Changing an antibody Fv step by step against ribosomal protein bS18

The target is small ribosomal subunit protein bS18 from the Patescibacteria group, possibly a single domain of it.

Target sequence, whose residues carry no prefix: MQKPKRTGRTTTRAPKADKNLTFSYKRSGELRHFITEQGSILPRIKTGLSQKQQRRLAVAVKRARHLALLPFTQTV

Starting Fv, numbered sequentially along its heavy (H:) and light (L:) chains: VH: QVQLQESGPELVKPGASVKISCKASGYTFTNHAMSWVKQSNGKSLEWIGIINTFIGGANYNQKFKGKATLTVDQASSTAYMQLNSLTSEDSAVYYCVRINSTTLSFDYWGQGTTLTVSS VL: DIVLTQSPSSIYASLGERVTLTCKASQDISKYLNWFQQKPGKSPKTLIYRTNRLQDGVPSRFSGGGSGQDYSLTISSLEFEDIGIYYCLQNFQAPYTFGGGTRLEIK

Predicted complex (target, then binder):
């Protein structure tokens, strides 16, 4: 028996990420799963990360950008 | 049009240092990173490192830490690579390569600088 | 470091034939695989980035594919100007690394 379809607009949350997941600027390819093609960090609702993990992701991404290992978008 | 013009060929003695330049034109220099690649024997390719031309942060292949130093001069739109303590193992063609800041593609290559280290 | 193994080391093919080159990575690189061509005496020229995205100015007879550890470059109809050495490059994780190359010649 299926549940009724949702009829309203709701933001679909990603499944919770593995709580043991860690981040490093040196593993920049793994960081790309949590960023857009232009290099913006996805919000927690889309990453499924804890608040602590999201902060660690942000630190790793910023460092990787500074070392030119991740993209950043130039907006005019 | 995007162009990367490298400095001319170098013939140097072992133990010396050399500084290779890469002058960029046809785009805003600080919008894209610059990378350097070594080609030995006309075949083997090795990534040396990359520099963020705006921030100035560089990341090196561990093999070239202590050997290569990457810098930029934003005012002249020029990237530099200094190679220290040269040996015959450093004889190669060195390329500068623009790295697209969005895709990280190696999208434009310099003409190459031939370095010959002989005693 | 991520090792890229290219095969075959050399290809001899006739004009107009379909040619496929392969590149195998030592780990999953999530499609961050690039192809470039080096003609004799020239600088490399990038053909494909992110597995299957054609660099501007590259003829449409070039295409790329693959995922995980296994990647390929295809030339749908070989032309004289395609003679040279083809390299793959991973930019998934530093240090970035190159394959050993595949030499392409016309019979």
């Amino acid at each position: 028996m299926q549940k009724p379809k949702r009829t309203g607009r709701t933001t679909t949350r990603a499944p919770k990420a593995d709580k043991n997941l860690t981040f490093s600027y040196k593993r920049s390819g793994e960081l790309r799963h949590f960023i857009t093609e232009q290099g913006s960090i996805l919000p927690r609702i889309k990453t499924g990360l804890s608040q602590k993990q999201q902060r660690r992701l942000a630190v790793a991404v910023k460092r990787a950008r500074h070392l030119a290992l991740l993209p950043f978008t130039q907006t005019v | 049009q995007v162009q990367l013009q490298e400095s001319g060929p170098e013939l140097v003695k072992p133990g010396a240092s050399v500084k290779i330049s890469c002058k960029a034109s046809g785009y805003t220099f600080t919008n894209h990173a610059m990378s350097w690649v070594k080609q030995s024997n006309g075949k083997s390719l090795e990534w040396i490192g990359i520099i963020n031309t705006f921030i100035g942060g560089a990341n090196y292949n561990q093999k070239f830490k202590g050997k290569a130093t990457l810098t930029v001069d934003q005012a002249s739109s020029t990237a530099y690579m200094q190679l220290n303590s040269l040996t015959s193992e450093d004889s190669a063609v060195y390329y500068c390569v623009r790295i697209n800041s969005t895709t990280l593609s190696f999208d434009y290559w310099g003409q190459g600088t031939t370095l010959t280290v002989s005693s | 470091d991520i090792v890229l193994t290219q095969s075959p080391s050399s290809i001899y093919a006739s004009l107009g034939e379909r040619v496929t080159l392969t590149c195998k990575a030592s780990q999953d690189i999530s499609k961050y695989l690039n192809w470039f061509q080096q003609k004799p005496g020239k600088s490399p020229k990038t053909l494909i980035y992110r597995t299957n995205r054609l660099q501007d100015g590259v003829p449409s007879r070039f295409s790329g594919g693959g995922s995980g550890q296994d990647y390929s470059l295809t030339i749908s109809s070989l032309e004289f100007e395609d003679i040279g050495i083809y390299y793959c490059l991973q930019n998934f994780q530093a240090p970035y690394t190159f394959g050993g190359g595949t030499r392409l010649e016309i019979k």

Every structure and binding outcome here comes from prediction, and none has been measured.

The first step changes H:asparagine 52 to leucine and H:threonine 102 to glutamate, and the model expects greatly diminished binding. H:Asn52 donates a hydrogen bond to the backbone of the target's Arg65, which a leucine side chain cannot do, while H:Thr102 lies near Glu37, where a glutamate might be repelled. The variant has no reliable placement on the target, so both explanations are inferences. The starting design remains the incumbent, the best so far.

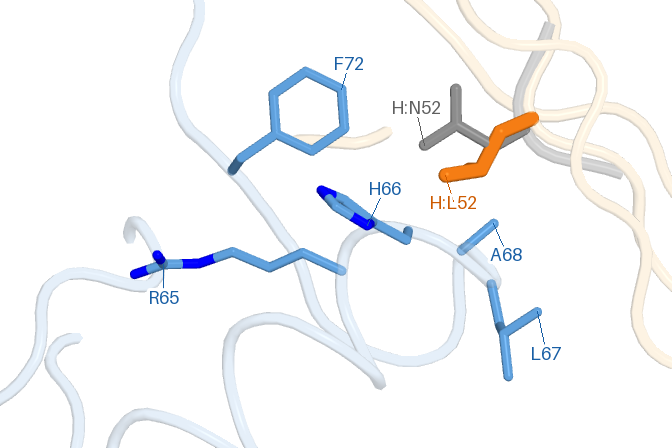
H:asparagine 52 to leucine, overlaid on the earlier pose near Arg65, His66 and Phe72, with the old side chain gray, the new one orange and target residues blue. In every panel, a dashed line is a polar contact in that particular model; the description keeps to bonds found in a majority of the models.

Next come L:serine 30 to tyrosine and L:tyrosine 96 to lysine. The predicted verdict is a large loss. L:Ser30 only grazes His33, and L:Tyr96 sits lightly against Ala68 and Leu69. A charge beside those nonpolar residues could be costly, but the model cannot settle on a complex, and either change may be responsible.

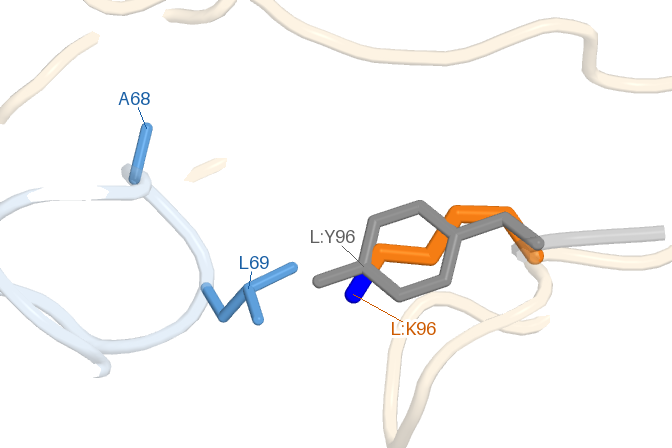
L:tyrosine 96 to lysine, beside the target's Ala68 and Leu69.

After changing H:threonine 102 to isoleucine and L:phenylalanine 92 to arginine, the binder is predicted to lose much of its affinity. L:Phe92 rests against Gly29, and their backbones share a hydrogen bond. Arginine could in principle keep that bond, but it may replace the ring's packing poorly. No dependable structure emerges to test this idea or to reveal the isoleucine's part.

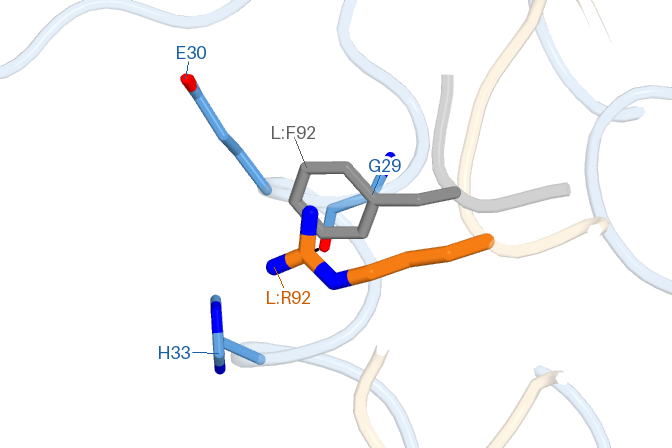
L:phenylalanine 92 to arginine, with the target's Gly29, Glu30 and His33.

With L:arginine 53 to lysine, the variant is modelled as about as good a binder as the incumbent. The arginine forms a salt bridge with Glu37, whereas the lysine finds no lasting contact. That bridge seems dispensable, perhaps because L:Arg50 also pairs with Glu37. The change brings no gain and is not kept.

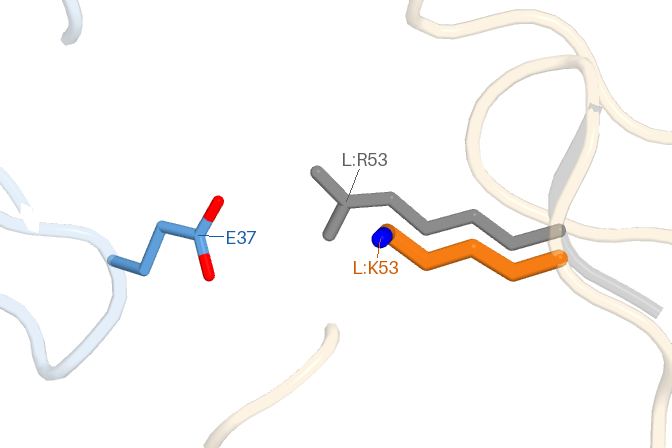
L:arginine 53 to lysine, near the target's Glu37.

Given H:isoleucine 50 to lysine and L:tyrosine 96 to phenylalanine, the model expects far weaker binding. H:Ile50 lies against Ala68, and L:Tyr96 brushes the same patch. The variant cannot be placed with confidence. Burying a lysine seems more disruptive than removing a hydroxyl, although the pair does not separate the two effects.

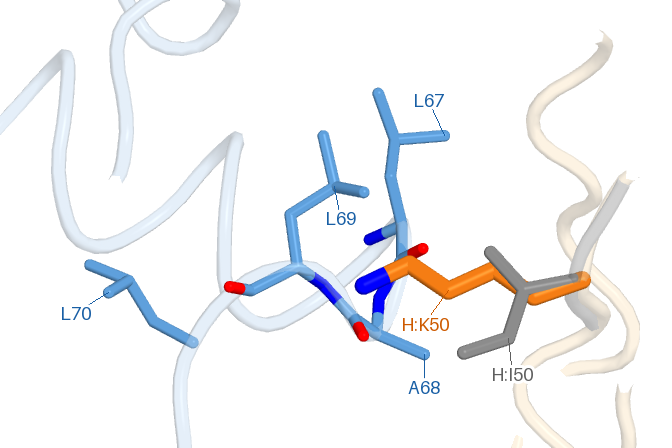
H:isoleucine 50 to lysine, overlaid on the earlier pose by Leu67, Ala68, Leu69 and Leu70.

The next step pairs H:isoleucine 50 to tyrosine with L:tyrosine 32 to arginine. The computed verdict is a heavy loss. A bulky ring may not fit where isoleucine meets Ala68, and the light-chain change puts a positive charge where tyrosine lay against the target's positive Arg32. Either could explain why no convincing complex forms in the model.

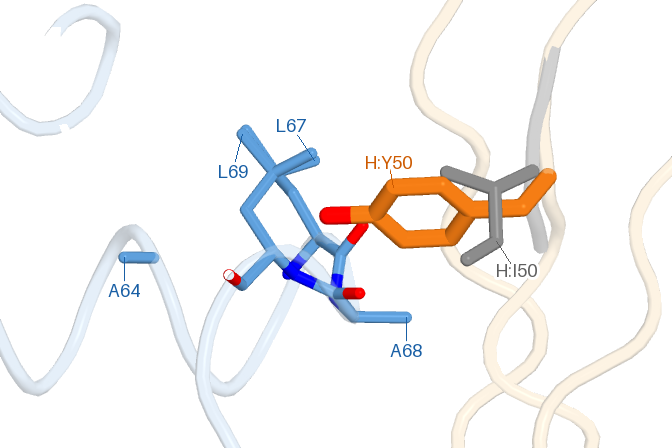
H:isoleucine 50 to tyrosine, overlaid on the earlier pose by Ala64, Leu67, Ala68 and Leu69.

After H:isoleucine 55 to serine and H:leucine 104 to tryptophan, the binder shows a predicted gain in affinity. In CDR-H2, H:Ile55 simply leans on His66, while serine hydrogen-bonds to its backbone. In CDR-H3, H:Leu104 reaches Leu70 and Pro71, while tryptophan also covers Arg32, Ala68 and Leu69. A broad ring plausibly suits this mostly nonpolar stretch, though the credit belongs to the pair. Both changes enter the new incumbent.

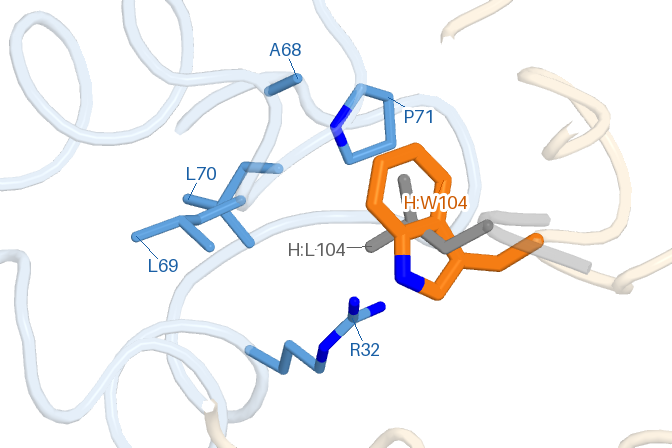
H:leucine 104 to tryptophan, with the target's Arg32 and Ala68 through Pro71.

Changing L:tyrosine 32 to serine gives a worse predicted binder than this incumbent. The CDR-L1 tyrosine lies against Arg32, and the short serine holds no stable contact. Aromatic rings make good partners for arginine, and this lone change suggests that the pairing matters here.

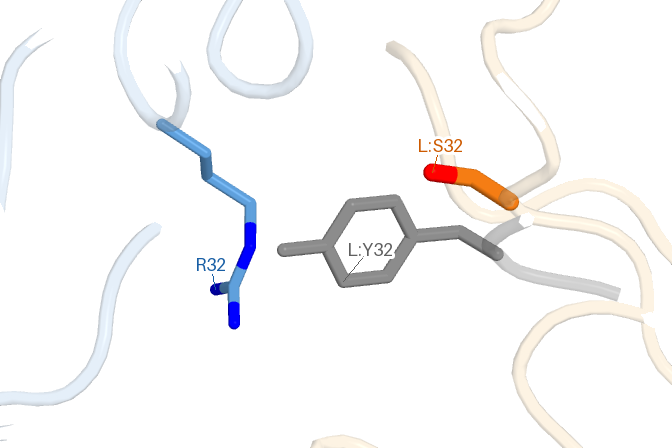
L:tyrosine 32 to serine, beside the target's Arg32.

Given H:isoleucine 51 to glutamine and L:tyrosine 32 to asparagine, the model expects diminished binding. Either residue at H:51 only skims Ala68. L:Asn32 makes a hydrogen bond to Arg32 in place of the ring's packing. That looks like a poor trade, consistent with the serine result, but the glutamine may have a cost of its own.

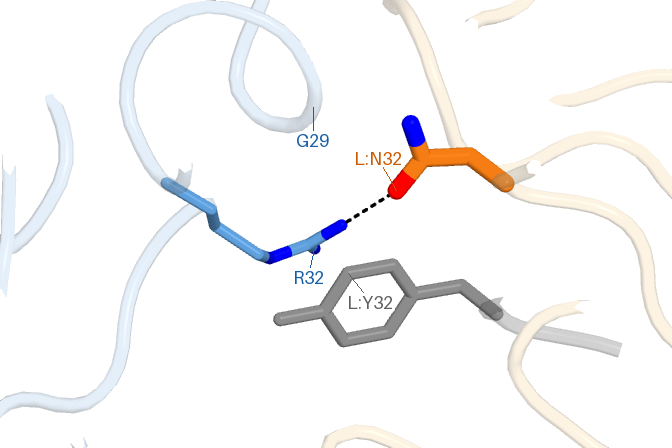
L:tyrosine 32 to asparagine, with the target's Gly29 and Arg32.

For H:glycine 57 to serine with H:threonine 102 to asparagine, the predicted verdict is a loss. The glycine hardly meets the target, whereas serine touches His66 and hydrogen-bonds to it. Position H:102 stays peripheral, shifting from Glu37 and Thr75 toward Gln38 and Thr73. Elsewhere, the backbone bond between L:Phe92 and Gly29 disappears, so a local gain may come at the expense of the overall fit.

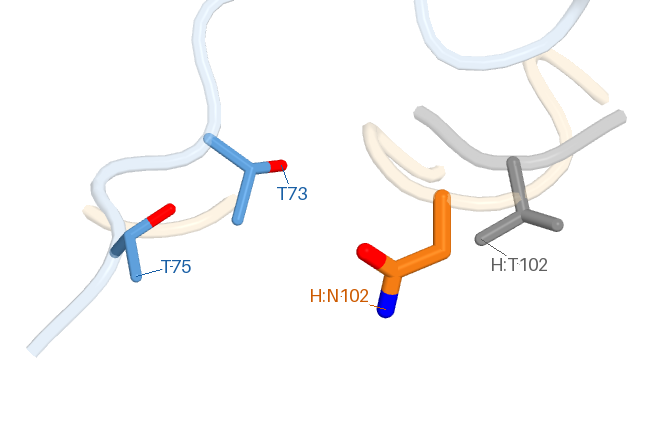
H:threonine 102 to asparagine, near the target's Thr73 and Thr75.

After H:asparagine 52 to leucine and H:asparagine 59 to phenylalanine, computed affinity falls far below the incumbent's. H:Asn52 now bonds to the backbones of Arg65 and His66 while nestling among His66, Ala68 and Phe72, and H:Asn59 touches Leu69. The variant has no trustworthy pose. Both steps containing H:Leu52 fare badly, which points to a need for the amide, although neither tests it alone.

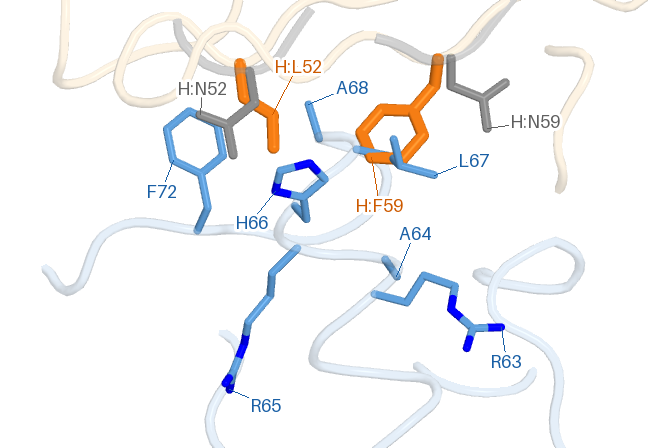
H:asparagine 52 to leucine and H:asparagine 59 to phenylalanine, overlaid on the earlier pose near Arg63 through Ala68 and Phe72.

With H:serine 101 to asparagine, the variant is modelled as a better binder than the incumbent. The serine at this stage only grazes Pro71 and Thr73. Asparagine fits against Pro71 and Phe72 and hydrogen-bonds to the Phe72 backbone, probably helped by its longer reach. Hydrogen bonds also appear from H:Thr30 to Gln74 and from L:Tyr32 to Arg32. This single change is carried forward.

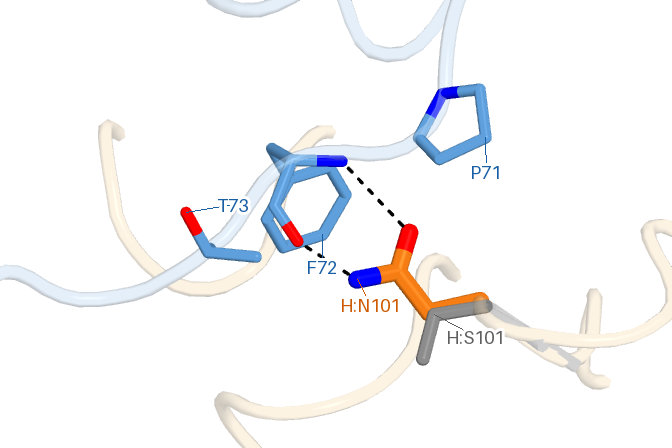
H:serine 101 to asparagine, with the target's Pro71, Phe72 and Thr73.

Given H:threonine 30 to tyrosine and H:asparagine 101 to glycine, the model expects weaker binding. H:Tyr30 gives up the bond to Gln74 and only brushes Phe72. H:Gly101 bonds to Thr73 through its backbone but loses the asparagine's contacts. H:Phe54 also leaves Gln74, and H:Trp104 exchanges Arg32 and Leu69 for Phe72, suggesting that CDR-H3 sits differently.

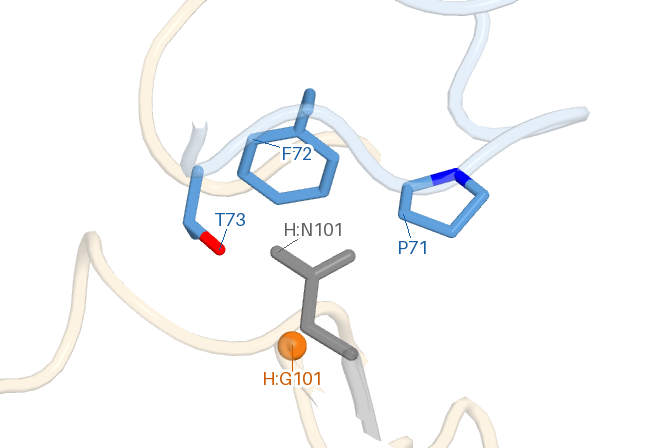
H:asparagine 101 to glycine, with the target's Pro71, Phe72 and Thr73.

The next change is H:glycine 57 to tyrosine, and the computed verdict is a loss. The ring settles against His66 and Leu67, which glycine scarcely reaches. However, H:Ser55 loses packing and a hydrogen bond with His66, and L:Tyr32 loses its bond to Arg32. As with serine here, an added side chain seems to disturb more than it contributes.

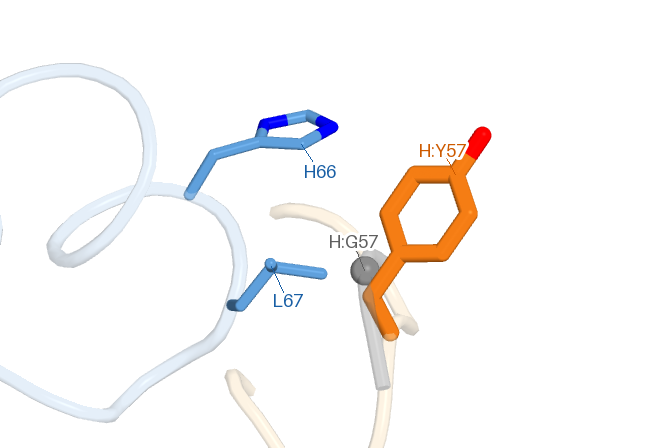
H:glycine 57 to tyrosine, beside the target's His66 and Leu67.

After H:phenylalanine 54 to lysine and L:phenylalanine 92 to tyrosine, the binder shows a predicted gain in affinity. H:Lys54 keeps the contact with Phe72 but drops Gln74, and L:Tyr92 meets Gly29 just as phenylalanine does. H:Asn101 gains packing on Thr73 and a bond to its backbone while losing its packing against Phe72, and H:Thr30 releases Gln74. These exchanges do not clearly explain the gain. Both changes are kept.

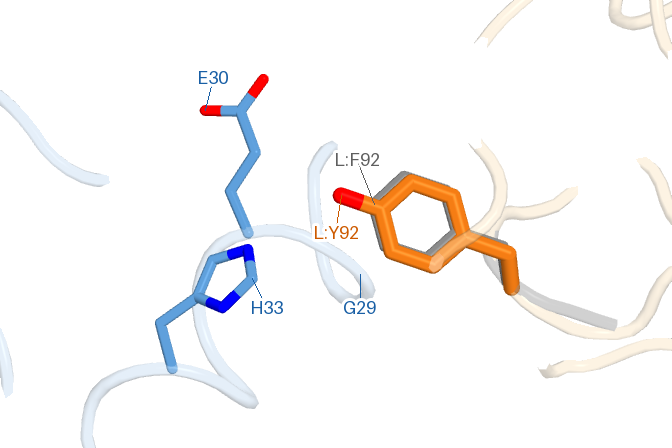
L:phenylalanine 92 to tyrosine, with the target's Gly29, Glu30 and His33.

This incumbent is the best design overall, carrying H:Lys54, H:Ser55, H:Asn101, H:Trp104 and L:Tyr92. Its interface is modelled with confidence, and it is predicted to bind far better than the starting Fv.

Final sequence: VH: QVQLQESGPELVKPGASVKISCKASGYTFTNHAMSWVKQSNGKSLEWIGIINTKSGGANYNQKFKGKATLTVDQASSTAYMQLNSLTSEDSAVYYCVRINNTTWSFDYWGQGTTLTVSS VL: DIVLTQSPSSIYASLGERVTLTCKASQDISKYLNWFQQKPGKSPKTLIYRTNRLQDGVPSRFSGGGSGQDYSLTISSLEFEDIGIYYCLQNYQAPYTFGGGTRLEIK

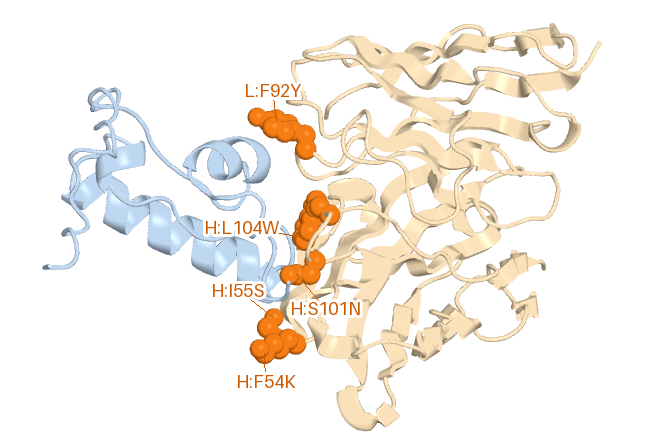
The whole final complex, with the target pale blue, the binder pale orange and side chains that differ from the start as orange spheres.

The predictions favor a binder that covers the target from Arg65 to Thr73, packing against its side chains and hydrogen-bonding to its backbone. Tryptophan at H:104 and isoleucine at H:50 supply nonpolar cover. Compact polar residues supply the bonds: asparagine at H:52, serine at H:55 and asparagine at H:101, the only gain traced to a single change. On the light chain, they favor aromatic rings at L:32 against Arg32 and at L:92 against Gly29. Arginines at L:50 and L:53 pair with Glu37, though L:53 tolerates lysine.

The predictions argue against shrinking L:Tyr32 or adding a side chain at H:Gly57. On the less certain evidence of paired changes, they also disfavor leucine at H:52, charge or extra bulk at H:50, and positive charge at L:32, L:92 or L:96. A new contact is best judged together with whatever it displaces elsewhere in the interface.